Student: An exposed tryptophan sits beside the active-site cysteines of our target, a bacterial thioredoxin.

The target sequence is: MAVTNVTDADFANETNEGLVLADLGAPWCGPCKMIAPVLEELDAEMSGKAKIVKLDVDQNPETAQEYGVMSIPTLLFFKDGELVDKKVGFKSREELAETLNQHQ

The starting minibinder, 71 residues long, is: QEKKYKLKDNKKEYFALLYPYSKGQYRFEVYDKNGKPIFSILLPPDEIIEDETMTVEIDGKDVTFTIKEIN

What kind of evidence do we have?

Tutor: Structures and binding effects alike are computed; none of these binders has been made or assayed. Each design mutates the reference, meaning the best binder so far.

Student: Binder Lys36 rests against target Met34 and Phe90. Is K36F favourable or unfavourable for binding?

Tutor: Favourable in the prediction, so it becomes the reference. Phe36 keeps both partners, and a ring probably suits these nonpolar groups better than a charged lysine does.

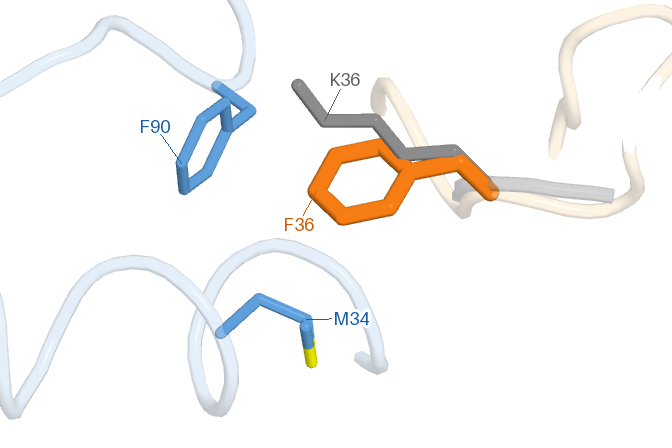
K36F beside target Met34 and Phe90, with the old side chain gray, the new one orange and target residues blue. Dashes in these pictures mark polar contacts in a single prediction; the discussion ignores those that don't recur across predictions.

Student: Binder Val56 only grazes target Ser71. Does V56T sacrifice binding strength?

Tutor: No, predicted strength is preserved, and the reference stays. Threonine hydrogen-bonds to Ser71, perhaps just repaying the cost of taking both hydroxyls from water.

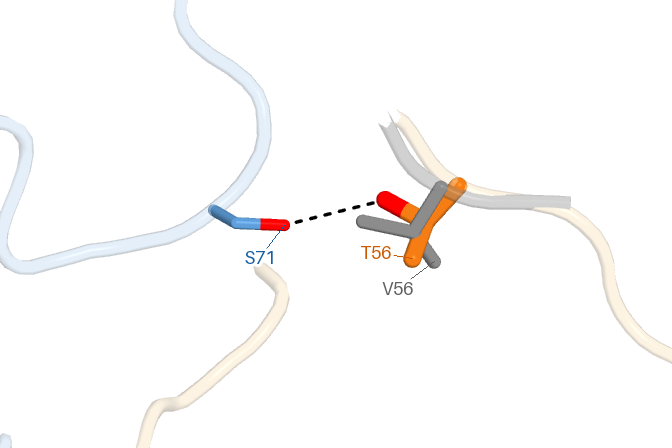
V56T beside target Ser71.

Student: Binder Tyr21 lies against target Trp28 and hydrogen-bonds to target Asp58. Weaker or stronger with Y21F?

Tutor: Neither, as modelled, so tyrosine stays. Phenylalanine loses the hydrogen bond but still meets Trp28, suggesting the hydroxyl adds little here.

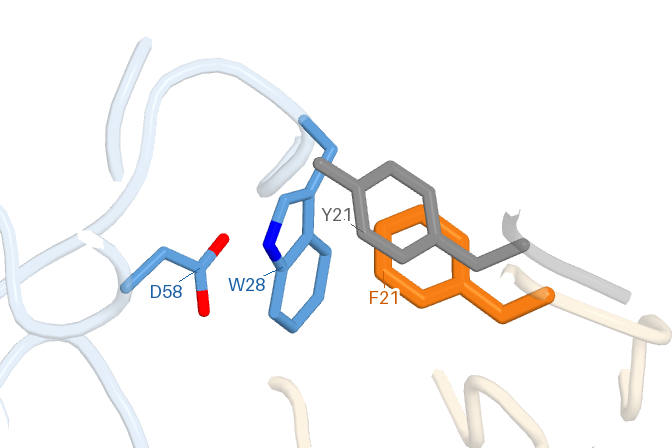
Y21F with target Trp28 and Asp58.

Student: Binder Arg27 and Leu42 both touch target Trp28. The leucine also contacts target Val57, Met70 and Ile72, with a backbone hydrogen bond to Met70. Could R27M+L42W give a tighter hold?

Tutor: No, the predicted hold stays similar, and neither mutation is kept. Methionine still touches Trp28. The new tryptophan reaches target Val69 but gives up Trp28 and the backbone bond, so gains and losses may cancel.

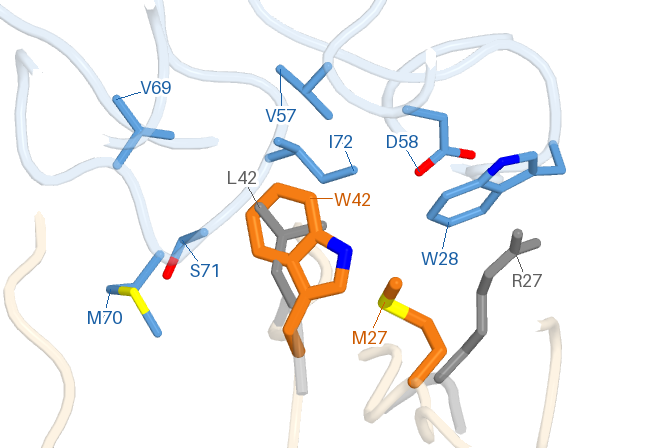
R27M+L42W among target Trp28, Val57, Val69, Met70 and Ile72.

Student: Binder Pro37 sits against target Gly30, Pro31 and Met34. Binder Asp59 touches target Lys87, hydrogen-bonds to the Val88 backbone and forms a salt bridge with Lys91. Is P37W+D59M favourable?

Tutor: Strongly unfavourable by prediction, and it is dropped. No reliable bound arrangement emerges, so new contacts are unknown. Crowding in the proline's loop or the lost charge could be responsible.

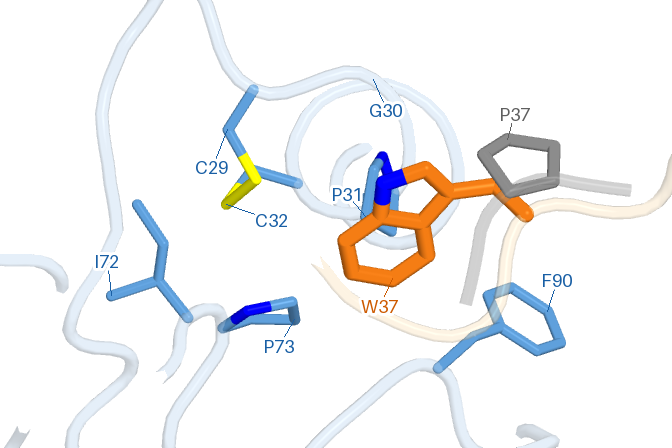
P37W, with the variant laid onto the earlier design's pose, near target Gly30, Pro31 and Phe90.

Student: Binder Glu29 touches target Pro31 and hydrogen-bonds to the Gly30 backbone, while binder Glu57 pairs with target Lys86. Does E29W+E57R sacrifice strength?

Tutor: Yes, a great deal of predicted strength, so the reference stands. The binder cannot be placed with confidence. Arginine might repel Lys86, and tryptophan might not fit, but their effects cannot be separated.

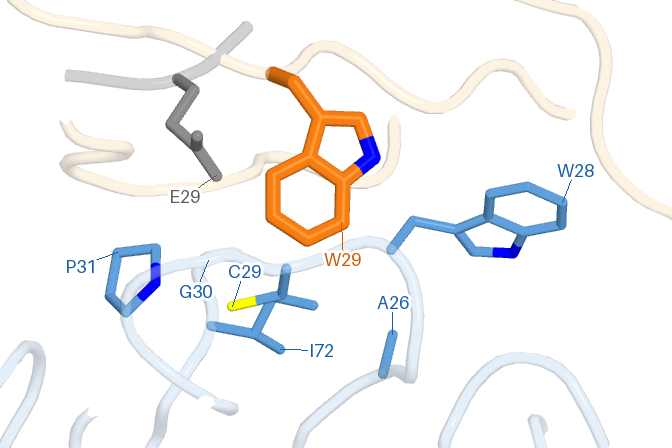
E29W near target Trp28, Gly30 and Pro31.

Student: Binder Phe39 lightly brushes the target around Ser71 and Val88. Binder Ser40 touches target Trp28 and pairs backbones with Ile72. Weaker or stronger with F39M+S40V?

Tutor: Stronger, as computed, and this becomes the reference. Val40 keeps serine's contacts and adds packing against target Cys29, Pro31 and Ile72, while Met39 makes only glancing contact and binder Glu29 loses its contacts. Valine plausibly fills a nonpolar hollow, though neither mutation is isolated.

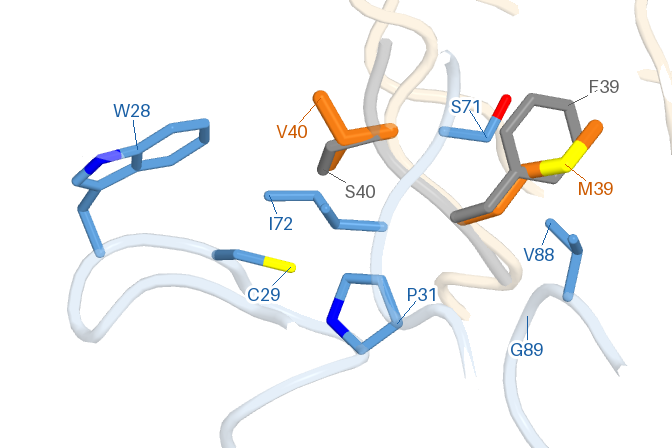
F39M+S40V with target Trp28, Cys29, Pro31, Ile72 and Val88.

Student: Binder Ile38 pairs backbones with target Phe90, and binder Asp59 still engages target Lys87, Val88 and Lys91. Could I38Q+D59N tighten the hold?

Tutor: No, a looser hold is predicted, and both are discarded. Glutamine keeps the backbone bond, but asparagine retains only its bond to Val88. The missing salt bridge is a likely contributor.

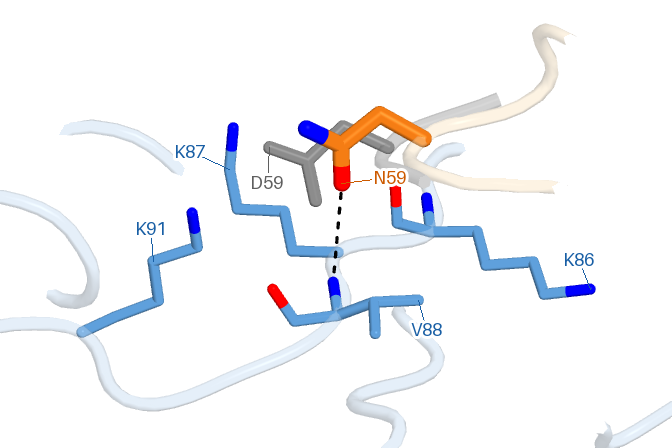
D59N beside target Lys86, Lys87, Val88 and Lys91.

Student: Binder Arg27 leans on target Trp28. Is R27F favourable or unfavourable?

Tutor: Unfavourable in the model, so arginine stays. Phenylalanine also meets Trp28, while contacts shift elsewhere, including loss of the salt bridge from binder Glu57 to target Lys86. A rigid ring may reseat the binder; the local contact alone doesn't explain it.

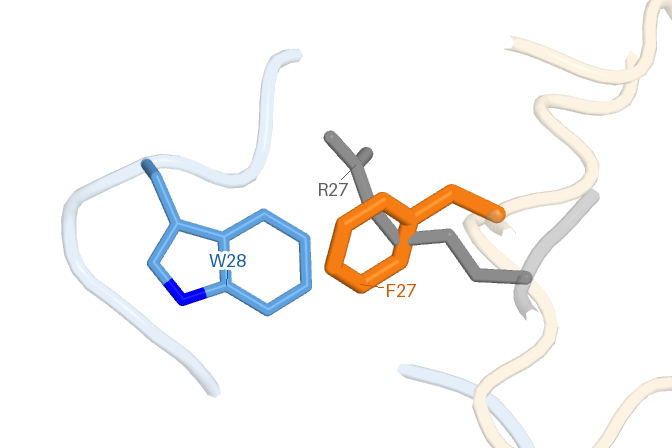
R27F beside target Trp28.

Student: Binder Ile38 bonds to target Phe90's backbone, binder Val40 nestles among target Trp28, Cys29, Pro31 and Ile72, and binder Glu57 pairs with target Lys86. Does I38F+V40F+E57Y sacrifice strength?

Tutor: Yes, the predicted loss is large, and the reference is unchanged. There is no trustworthy complex to inspect. Phenylalanine may overfill valine's space, and tyrosine cannot replace glutamate's charge, but any of the three could contribute.

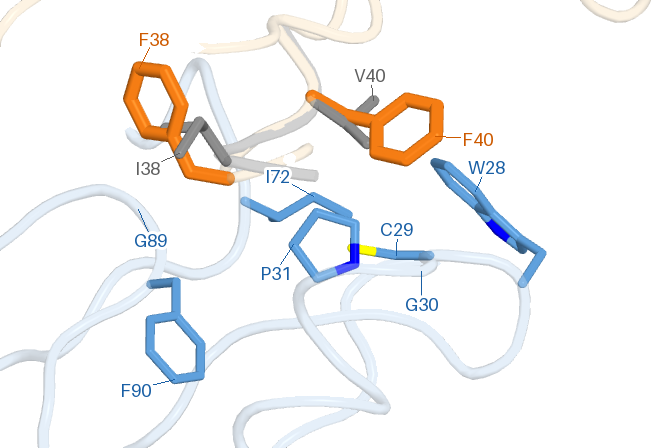
I38F+V40F near target Trp28, Pro31, Ile72 and Phe90.

Student: Binder Phe36 covers target Met34 and Phe90, and binder Asp59 bridges to target Lys91. Weaker or stronger with F36K+D59N?

Tutor: Weaker by prediction, so neither is kept. The restored lysine touches the same partners as the ring, while asparagine only skims target Lys86, Lys87, Val88 and Lys91. Poorer nonpolar packing and the lost charge may both matter.

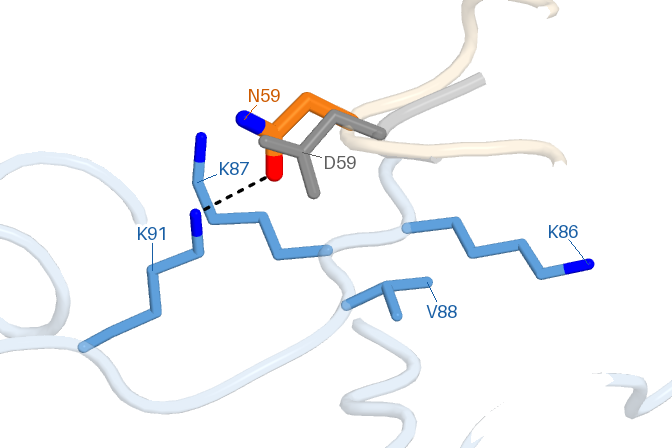
D59N with target Lys86, Lys87, Val88 and Lys91.

Student: Given binder Asp59's contacts with target Lys87, Val88 and Lys91, could D59N alone give a tighter hold?

Tutor: No, the computed hold is looser, and aspartate stays. Asparagine keeps the Lys87 contact and Val88 hydrogen bond but loses the Lys91 salt bridge. Since the two side chains have similar shapes, this points to the negative charge.

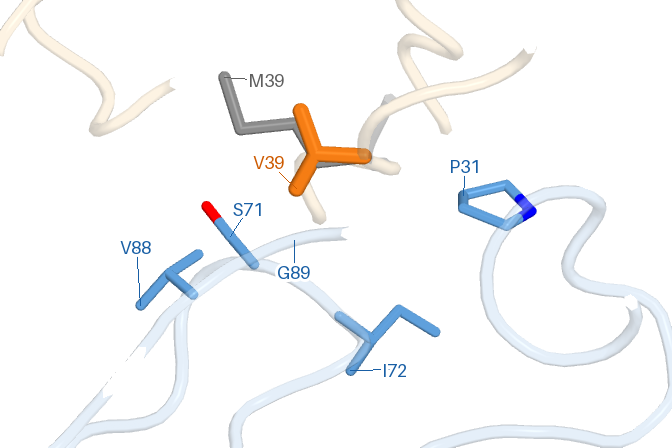
M39V among target Pro31, Ser71, Ile72, Val88 and Gly89.



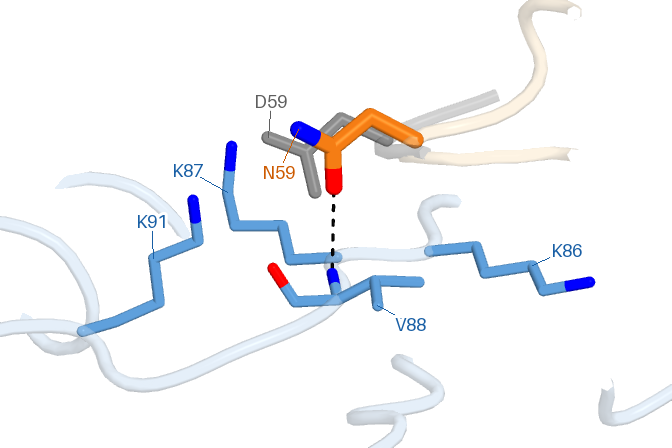
D59N near target Lys87, Val88 and Lys91.

Student: What about M39V+D59Y, the design just before that single mutation? Binder Met39 only brushes the target around Val88 and Gly89, and binder Asp59 pairs with target Lys91. Is it favourable?

Tutor: Strongly unfavourable as predicted against the same reference, and it is dropped. Valine meets Gly89, but tyrosine hardly reaches target Phe90 and Lys91, and the salt bridges to target Lys86 and Lys91 both vanish. Those losses probably contribute, though valine's share is unknown.

Student: Binder Ser22 and Met54 have no lasting contact with the target. Does S22K+M54L sacrifice strength?

Tutor: No, predicted strength improves, giving a new reference. Lys22 just reaches target Asp58, Leu54 stays off the interface, and binder Val56 gains contact with target Met70. Charge attraction may help, but such light contact leaves the cause uncertain.

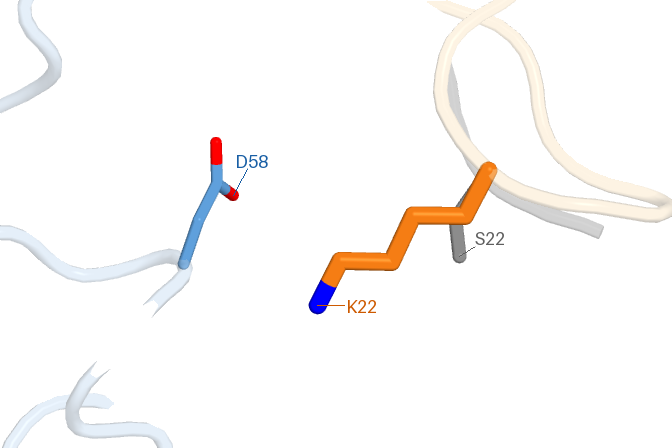
S22K beside target Asp58.

Student: Binder Tyr21 and Arg27 both touch target Trp28, the tyrosine also bonds to target Asp58, and binder Asp59 engages target Lys87, Val88 and Lys91. Weaker or stronger with Y21L+R27V+D59Q?

Tutor: Much weaker, as modelled, so the reference stands. Leucine keeps Trp28 but loses Asp58, valine scarcely reaches Trp28, and glutamine merely grazes Lys91. Binder Glu57 loses its salt bridge too. Loosening both ends of the interface probably accounts for the large drop.

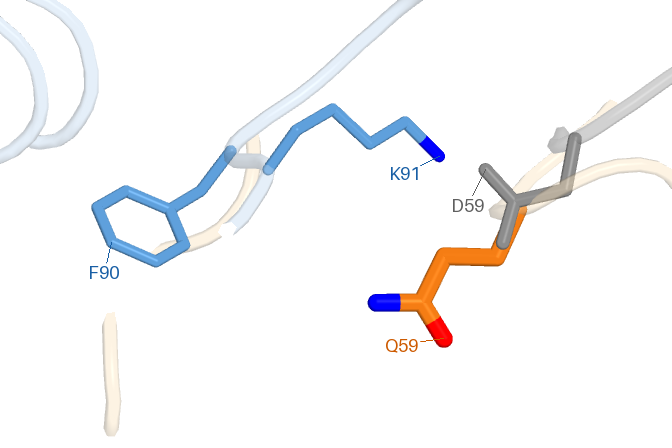
D59Q, with the old binder laid onto the new pose, near target Phe90 and Lys91.

Student: Binder Ile38 pairs backbones with target Phe90, whereas binder Phe15 and Glu69 make no consistent target contact. Could F15I+I38L+E69R tighten the hold?

Tutor: Yes, a tighter hold is predicted, and all three are kept. Leu38 preserves the backbone bond, and the other two remain out of contact. Binder Met39 settles against target Val88, while binder Pro37 leaves target Pro31. These shifts don't clearly explain the gain.

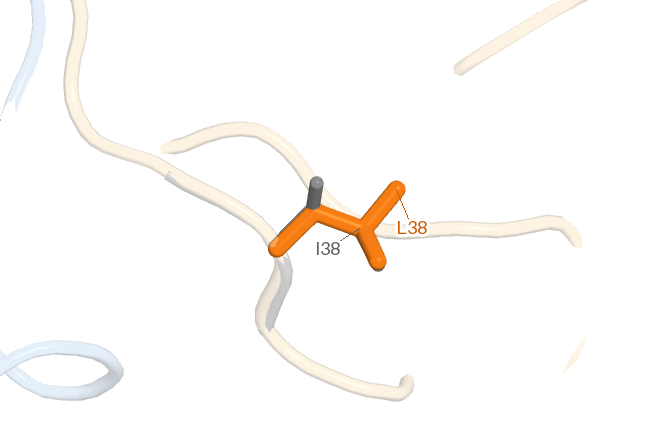
I38L, with no target residue close enough to be drawn.

Student: Which design is best overall?

Tutor: The one carrying F15I+S22K+K36F+I38L+F39M+S40V+M54L+E69R. It is predicted to bind far better than the start, with a confidently modelled interface.

Its sequence is: QEKKYKLKDNKKEYIALLYPYKKGQYRFEVYDKNGFPLMVILLPPDEIIEDETLTVEIDGKDVTFTIKRIN

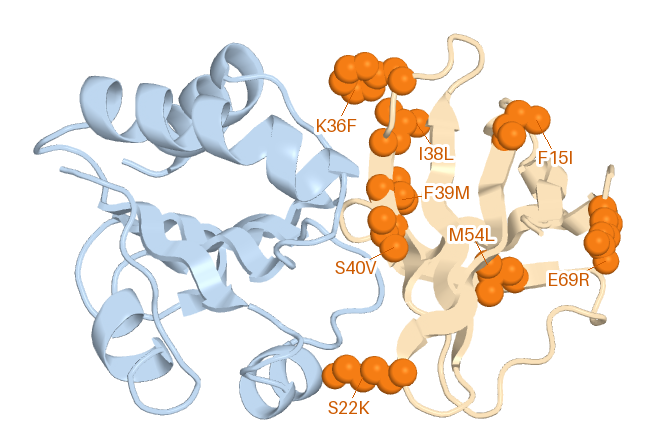
The final complex, with the target pale blue, the binder pale orange and side chains that differ from the start as orange spheres.

Student: What does this target want from a binder?

Tutor: The predictions favour a binder strand whose backbone at Leu38, Val40 and Leu42 hydrogen-bonds to target Phe90, Ile72 and Met70, respectively. Nonpolar side chains surround it: compact Val40 beside target Trp28 and Pro31, Met39 against target Val88, and aromatic Phe36 over target Met34 and Phe90.

Against target Trp28, they favour an aromatic ring at binder position 21 and a long, flexible side chain such as Arg27. At the edges, they favour complementary charges: binder Asp59 with target Lys91, the best-supported pair, then binder Glu57 with target Lys86 and binder Lys22 with target Asp58, a salt bridge in the final model.

They argue against neutralizing binder Asp59 or putting phenylalanine at position 27. Large rings at binder positions 29, 37 and 40, and replacing Glu57, also look risky, though that evidence comes only from combined mutations.